A protein surface that mixes charged, polar and nonpolar groups poses a problem of compensation. A binder must bury enough nonpolar area to favor association while replacing the water it strips from polar atoms. The surface here belongs to a pyridoxamine 5'-phosphate oxidase family protein, and its prospective partner is an 88-residue helical minibinder. All structures and outcomes below are model-based predictions, untested by experiment.

Target sequence: MNELAKEILDTVEVGALATVNADRTPLVTPLHFARLDDSIIWISEPTARHSVNAFRSGKAEFVVWDDKKRAVFLKTNVAEVSESEKEAAMAAYKKKLPSFMPRCQNPQLYVAPIGKLDEKTTTGNWLHFIA

Starting binder: SVVRELAREQARLPEQDRNRFRGMVRAIVVKGEKLDPDAIVEEMRGDMPPEQLERVRRILRFMVENGLPAEVLRSPEFQAEVERLARQ

The two are predicted to dock like this:
């Protein structure tokens, strides 16, 4: 995976997830996240609007940016972390975010693939990926 | 068995559609709502192909007809079997 993207994704703790509401209006949700291999992961409620939205449409976008005007944009989809991957996902989450505990009654681990760098839309240090 | 037939049908969904189905079911279970096959299919109609929407409808109707709680779809053992069958 691109080394600049790795640096940004491993350093910045909060990104923004864009999803589409049932009435086709946009929703943007800030999320604490971590990287696991070629994916990002986070914890949310299954009933949260962004969770329901992502599974209804099957589409989401994610952006994270640092204080050096560098950014990673993901055009992606959202899945639940599989049982076989839950331990690794939680370990990655805790390693990156040791002091953060999401306030969820029914916490669920989610995963979104980073995909491949899209050279057509990438500009300088604004890296665009398509899953 | 009834549960094994359910797993077989779910395994025939493409991976992306299995994922969407699981997420919608989890939200329903957390809210404590009853399964309504036609309402769920209508909510999922967006980008899912009609063939796969009909498979989802069949799965949900089968569960309702057999009195199966939605929690069956979430059990780790059930999901492992679905993924095993999908790899065949």
């Amino acid at each position: 995976m691109n080394e600049l993207a790795k640096e940004i994704l491993d350093t910045v703790e909060v990104g923004a997830l864009a999803t589409v509401n049932a009435d086709r209006t946009p929703l943007v949700t800030p999320l604490h996240f971590a990287r696991l291999d070629d994916s990002i992961i986070w914890i949310s409620e299954p009933t949260a609007r962004h969770s329901v939205n992502a599974f209804r449409s099957g589409k989401a976008e994610f952006v994270v940016w640092d204080d050096k005007k560098r950014a990673v944009f993901l055009k992606t989809n959202v899945a639940e972390v599989s049982e076989s991957e839950k331990e690794a996902a939680m370990a990655a989450y805790k390693k990156k975010l040791p002091s953060f505990m999401p306030r969820c009654q029914n916490p669920q681990l989610y995963v979104a693939p980073i995909g491949k760098l899209d050279e057509k839309t990438t500009t300088g240090n604004w890296l665009h990926f398509i899953a | 068995s009834v549960v094994r037939e359910l797993a077989r049908e779910q395994a025939r969904l493409p991976e992306q559609d299995r994922n969407r189905f699981r997420g919608m079911v989890r939200a329903i279970v957390v809210k404590g709502e009853k399964l309504d096959p036609d309402a769920i299919v209508e909510e999922m109609r967006g980008d899912m192909p009609p063939e796969q929407l009909e498979r989802v409808r069949r799965i949900l109707r089968f569960m309702v007809e057999n009195g199966l709680p939605a929690e069956v779809l979430r059990s780790p053992e059930f999901q492992a079997e679905v993924e095993r069958l999908a790899r065949q």

The starting design, which has no reliably modelled binding position, serves as the initial running best. Residues belong to the binder unless assigned to the target.

## Candidate 1

N19Y+R22N+G23E changes three helix 2 residues, none with established contacts. Against the running best, predicted binding is weaker. The candidate also lacks a dependable placement, so contacts cannot explain the difference.

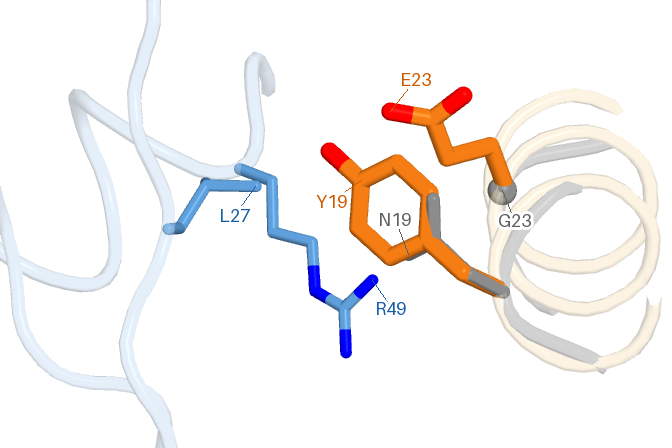
N19Y and G23E near target L27 and R49, with the old binder overlaid on the new pose; old side chains are gray, new ones orange and target residues blue. These views use one predicted model apiece and draw its polar contacts as dashes; the text counts only contacts that most of the models share.

## Candidate 2

M24L replaces another helix 2 residue without known partners. With it installed, the design is predicted to be a superior binder, and the edit is kept. A defined complex emerges, with L24 against target F55 and R56. Leucine, branched and less flexible than methionine, plausibly settles more readily against the aromatic ring and the arginine's hydrocarbon stem.

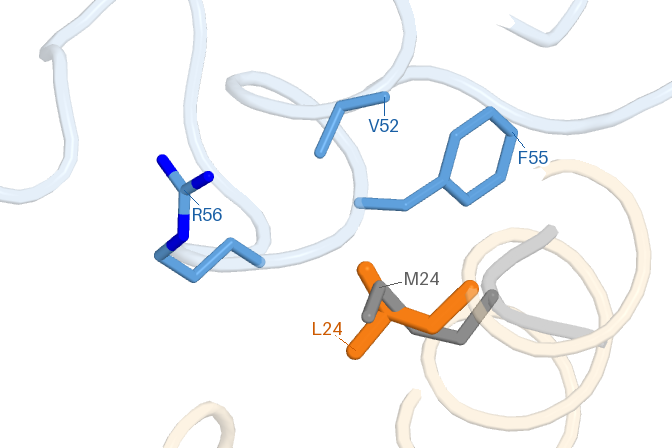
M24L beside target V52, F55 and R56.

## Candidate 3

In Q10M+N19D+R74Y, Q10 has no lasting contact, while N19 hydrogen-bonds to the target's V78 backbone and rests on its A79. R74 pairs with target E80, hydrogen-bonds to target Q108 and lies near the like-charged target K86. The computed comparison comes out far worse, with no credible complex. Aspartate may sit poorly near target E80, although the edits cannot be separated.

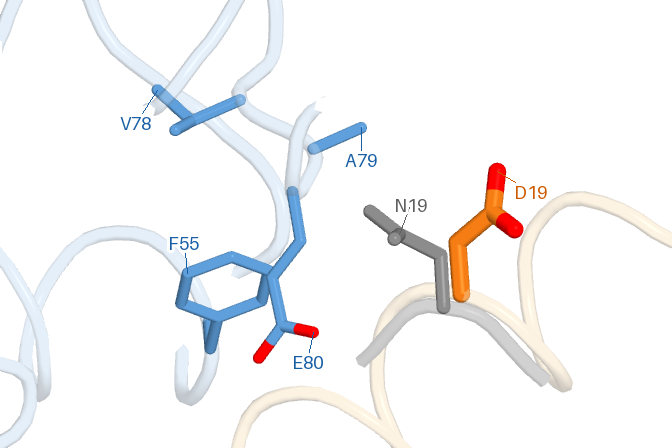
N19D overlaid on the earlier pose, near target V78, A79 and E80.

## Candidate 4

R20Y+L24Q+V30Y alters three contacting residues. R20 lies against target F55 and G58 and hydrogen-bonds to the target's R56 backbone, L24 covers target F55 and R56, and V30 meets target P46, T47 and N106. The variant's predicted binding greatly underperforms the running best, and its placement becomes uncertain. Lost hydrogen bonding, a polar group at 24 and crowding at 30 could each contribute.

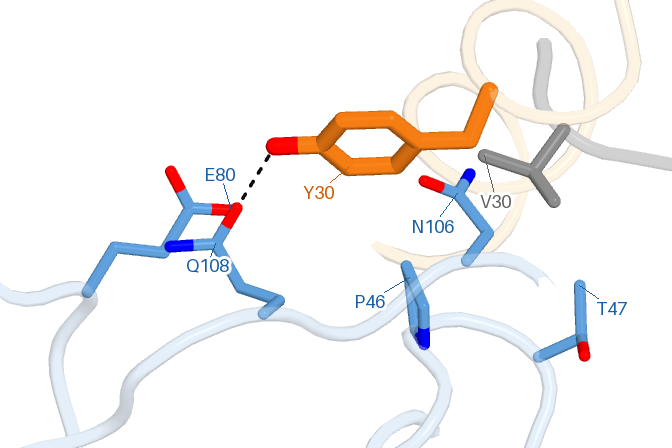
V30Y near target P46, T47 and N106.

## Candidate 5

R20S+E43R+P76A changes R20 together with E43 and P76, which graze target R56 and E83, respectively. The modelled binder holds the target far less firmly and has no settled orientation. Serine probably cannot span arginine's contacts, and R43 may repel target R56.

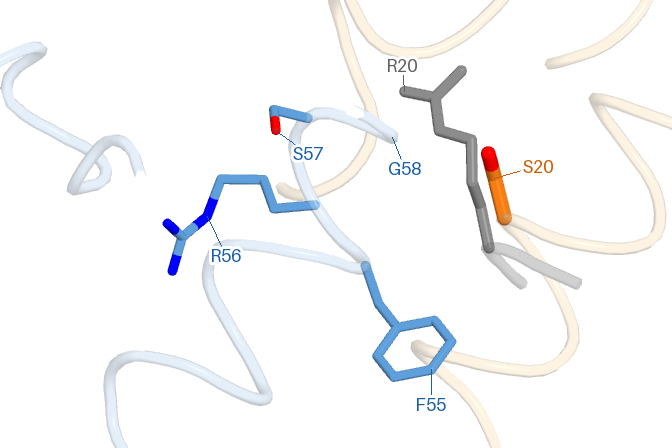
R20S overlaid on the earlier pose, near target F55, R56 and G58.

## Candidate 6

R22P+K31F+D47F replaces K31, which rests on target T47, and R22 and D47, which brush target E80 and K59, respectively. Predicted binding trails the running best by a wide margin, without a reliable complex. Proline lacks a backbone amide hydrogen and could disrupt helix 2, while the phenylalanines face polar neighbors.

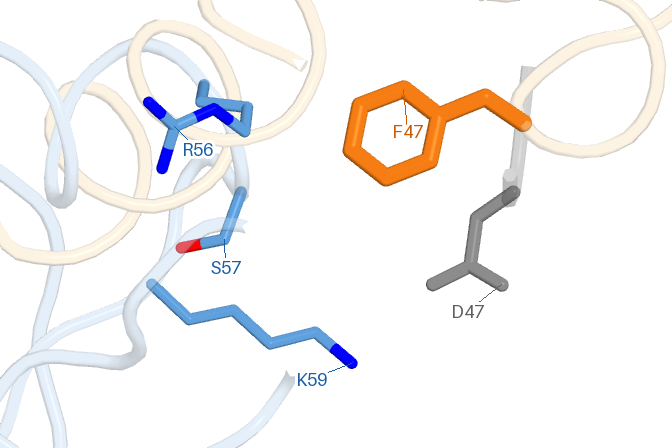
D47F overlaid on the earlier pose, near target R56, S57 and K59.

## Candidate 7

A27T+R74Q enlarges the alanine lying on target T47 and removes the arginine paired with target E80. Relative to the running best, computed binding is weaker. T27 hydrogen-bonds to the target's P46 backbone, Q74 disengages, and R26 takes over target E80 and Q108. However, R20 loses its packing on target F55, and L24 on target R56, suggesting that threonine's bulk displaces the helix.

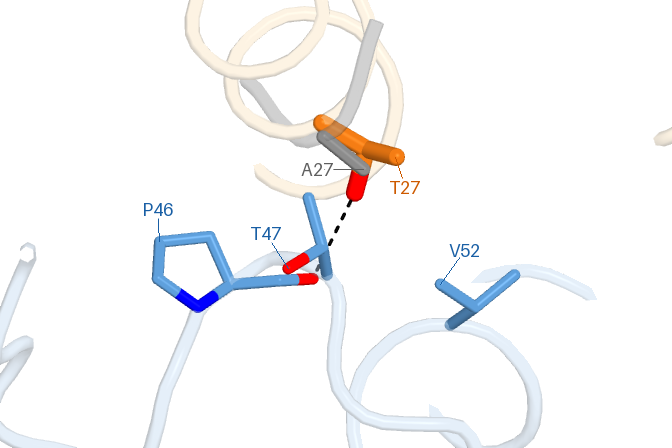
A27T beside target P46, T47 and V52.

## Candidate 8

Q16N+L68I+R74F changes two residues without persistent contacts, along with R74, the partner of target E80 and Q108. The result is predicted to be a far superior binder and becomes the running best. N16 skims target G58 and N77, and neither I68 nor F74 makes steady contact. R22 and R26 now both form salt bridges with target E80. Removing R74 may free that carboxylate for helix 2 and relieve repulsion from target K86, but removal alone cannot take the credit, since candidates 3 and 7 also lack R74.

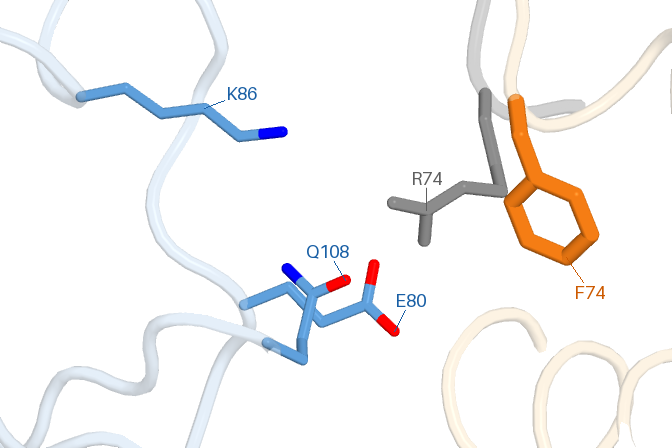
R74F with target E80, K86 and Q108.

## Candidate 9

R20W+A27H+P76R replaces R20, now hydrogen-bonded to the backbone of target F55 and R56, A27 on target T47, and P76 on target E83. The predicted outcome is much worse, and no clear binding mode remains. Tryptophan is unlikely to reproduce arginine's hydrogen bonds, and histidine may overfill the space at 27.

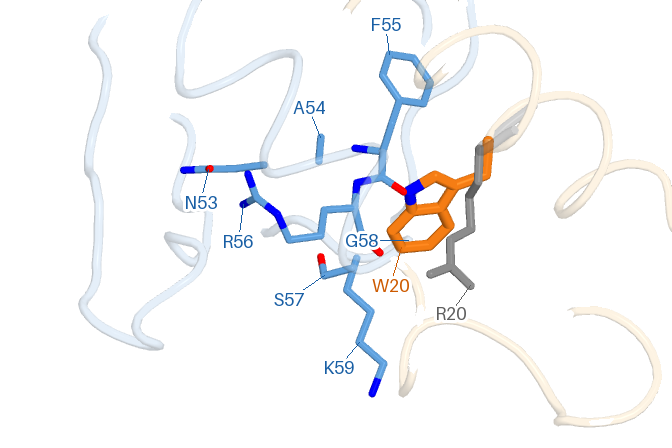
R20W overlaid on the earlier pose, near target F55, R56 and G58.

## Candidate 10

R22L+R26Q+M44F removes both arginines paired with target E80, of which R26 also contacts target P46 and Q108. M44 only grazes target R56. The variant's modelled binding falls far short of the running best, with no trustworthy placement. Loss of charge complementarity at target E80 is a likely contributor.

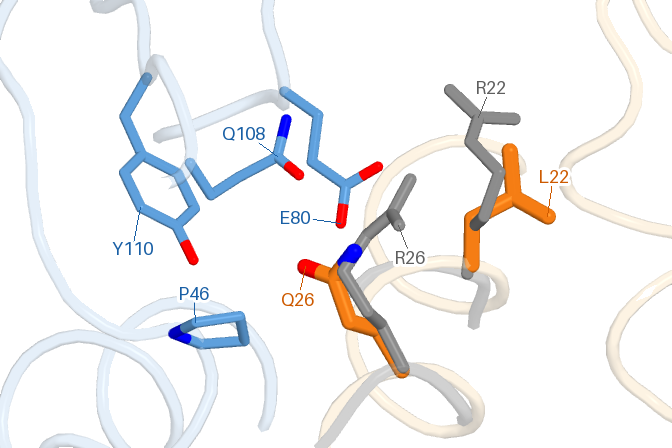
R26Q and R22L overlaid on the earlier pose, near target P46, E80 and Q108.

## Candidate 11

R20F+R22Y+R26Y substitutes aromatic rings for the arginines that engage the target's backbone and its E80. The binder is expected to hold the target much less firmly, and its position is unresolved. The rings offer packing surface but presumably cannot replace the charge and multiple hydrogen-bond donors of guanidinium groups.

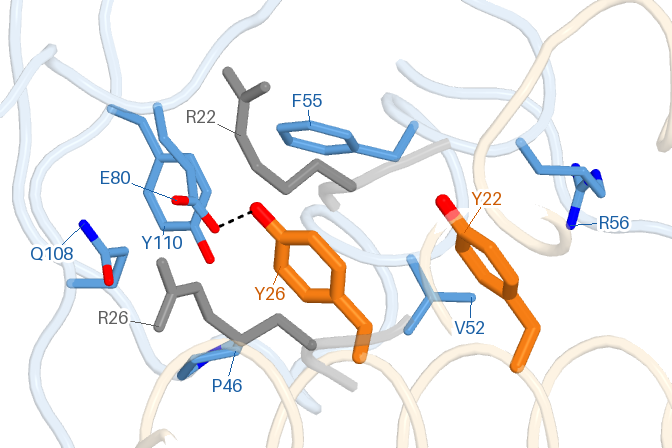
R26Y and R22Y near target P46, E80 and Q108.

## Candidate 12

L24F+D47L changes the leucine on target F55 and R56 and the aspartate now paired with target K59. Computed binding lags far behind the running best, and no convincing complex forms. Phenylalanine may fit poorly where leucine sits, while L47 necessarily forfeits a salt bridge.

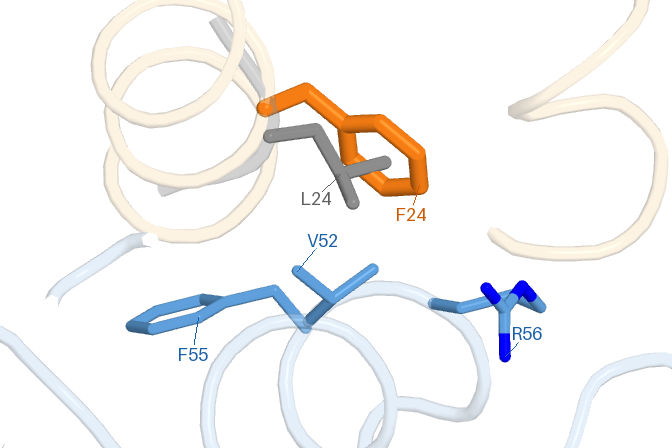
L24F beside target V52, F55 and R56.

## Candidate 13

R26Y+V30Y alters neighboring helical turns, where R26 engages target P46, E80 and Q108, and V30 meets target P46, T47 and N106. Compared with the running best, predicted binding is much weaker and the orientation indeterminate. Two large rings may crowd target P46, besides removing a positive charge.

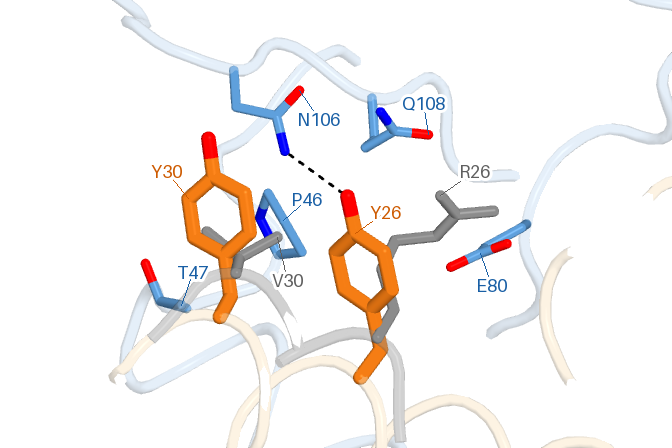
R26Y and V30Y near target P46, T47, E80 and N106.

## Candidate 14

In F21V+K31R+M44L, F21 has no regular target partner, K31 rests on target T47, and M44 brushes target R56. These edits give a superior binder in the model and are carried forward. V21 remains outside the interface and R31 stays on target T47. L44 and E43 now press against target R56, while D47 pairs with target R24 and meets target S57. Helix 3 appears to seat more closely, though no edit is isolated.

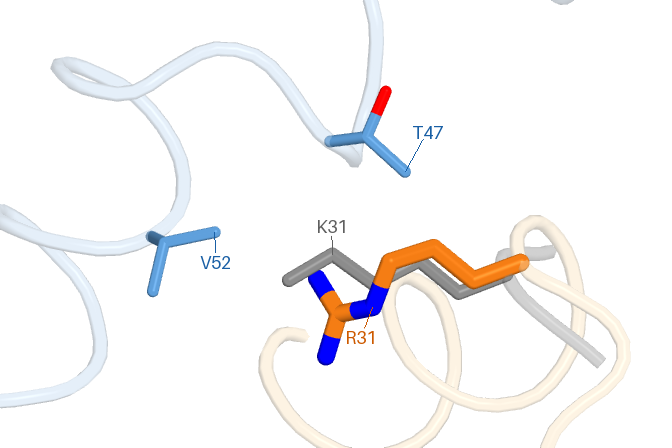
K31R beside target T47 and V52.

## Candidate 15

N16Q+Q79R reverts N16, which skims target G58 and N77, and changes Q79, which has no stable contact. The computed comparison is about even, so the running best stands. Q16 disengages and R79 grazes target E80, V81 and S82, while packing on target E80 passes from R26 to R22. These small exchanges may offset one another.

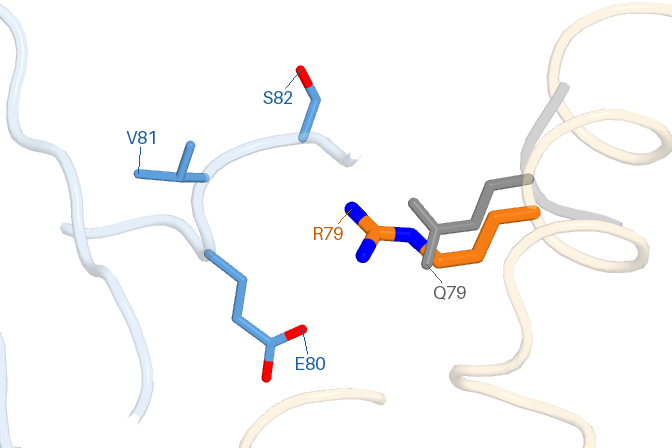
Q79R near target E80, V81 and S82.

## Candidate 16

R31W+E43D changes the arginine on target T47 and shortens the glutamate that lies against target R56 and forms a salt bridge with it. The variant's predicted binding underperforms the running best severely. W31 still meets target T47, but D43 scarcely reaches target R56. One missing methylene may break the ion pair, although tryptophan could impose its own cost.

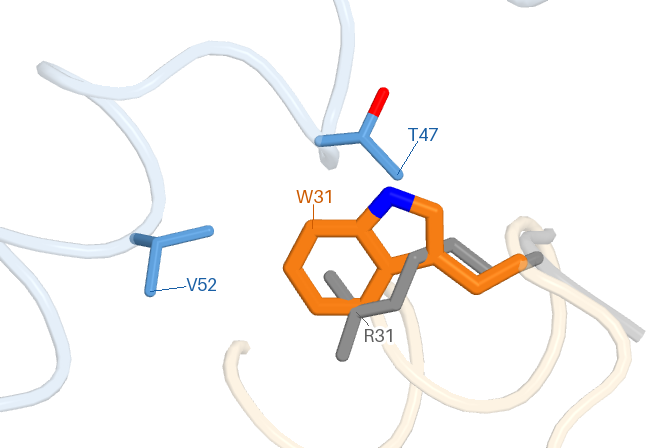
R31W beside target T47 and V52.

## Candidate 17

Q10M+P76A changes Q10, away from the interface, and P76, against target E83. The modelled binder holds the target more firmly, and both edits are retained. M10 makes no steady contact and A76 stays on target E83. N16 gains a hydrogen bond to the target's G58 backbone and packs against its N77, while R22 trades its salt bridge with target E80 for packing. The contacts do not readily explain the gain, which may be indirect. Both edits appear earlier, in candidates 3 and 5, whose losses therefore probably stem from accompanying changes.

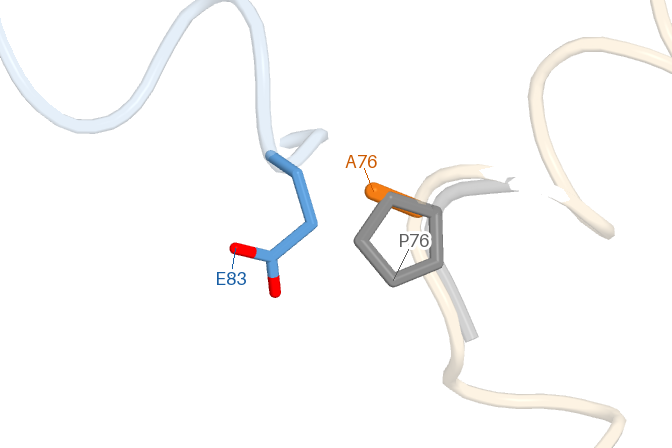
P76A beside target E83.

## What the target favors

Candidate 17 is the best design overall, with a confidently modelled interface and far better predicted binding than the start. It carries Q10M+Q16N+F21V+M24L+K31R+M44L+L68I+R74F+P76A.

Final binder: SVVRELAREMARLPENDRNRVRGLVRAIVVRGEKLDPDAIVEELRGDMPPEQLERVRRILRFMVENGIPAEVLFSAEFQAEVERLARQ

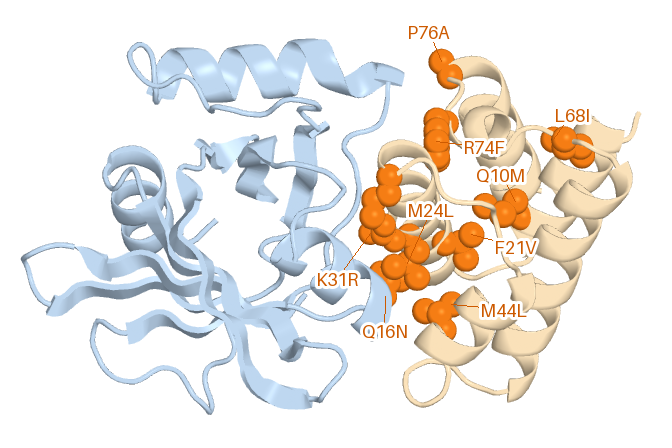
The final complex, with the target pale blue, the binder pale orange and side chains that differ from the start as orange spheres.

The predictions favor an interface carried by helix 2. It needs leucine at 24, the only edit tested alone, against target F55 and R56, with arginine at 20 donating hydrogen bonds to their backbone. Arginine at 26 serves target E80 and Q108, supported by R22. Compact A27 and V30 suit the target loop around P46 and T47, with R31 alongside, and neutral amides at 16 and 19 meet target G58, N77 and A79.

Beyond that helix, the models favor glutamate at 43 and leucine at 44 against target R56, and aspartate at 47 for target R24. Position 74 need not contact the target at all.

With the caveat that these changes occur only in combination, the predictions argue against aromatic rings or proline on the contacting face of helix 2, extra bulk at 27, removal of arginine at 20 or 26, and shortening or losing the acids at 43 and 47.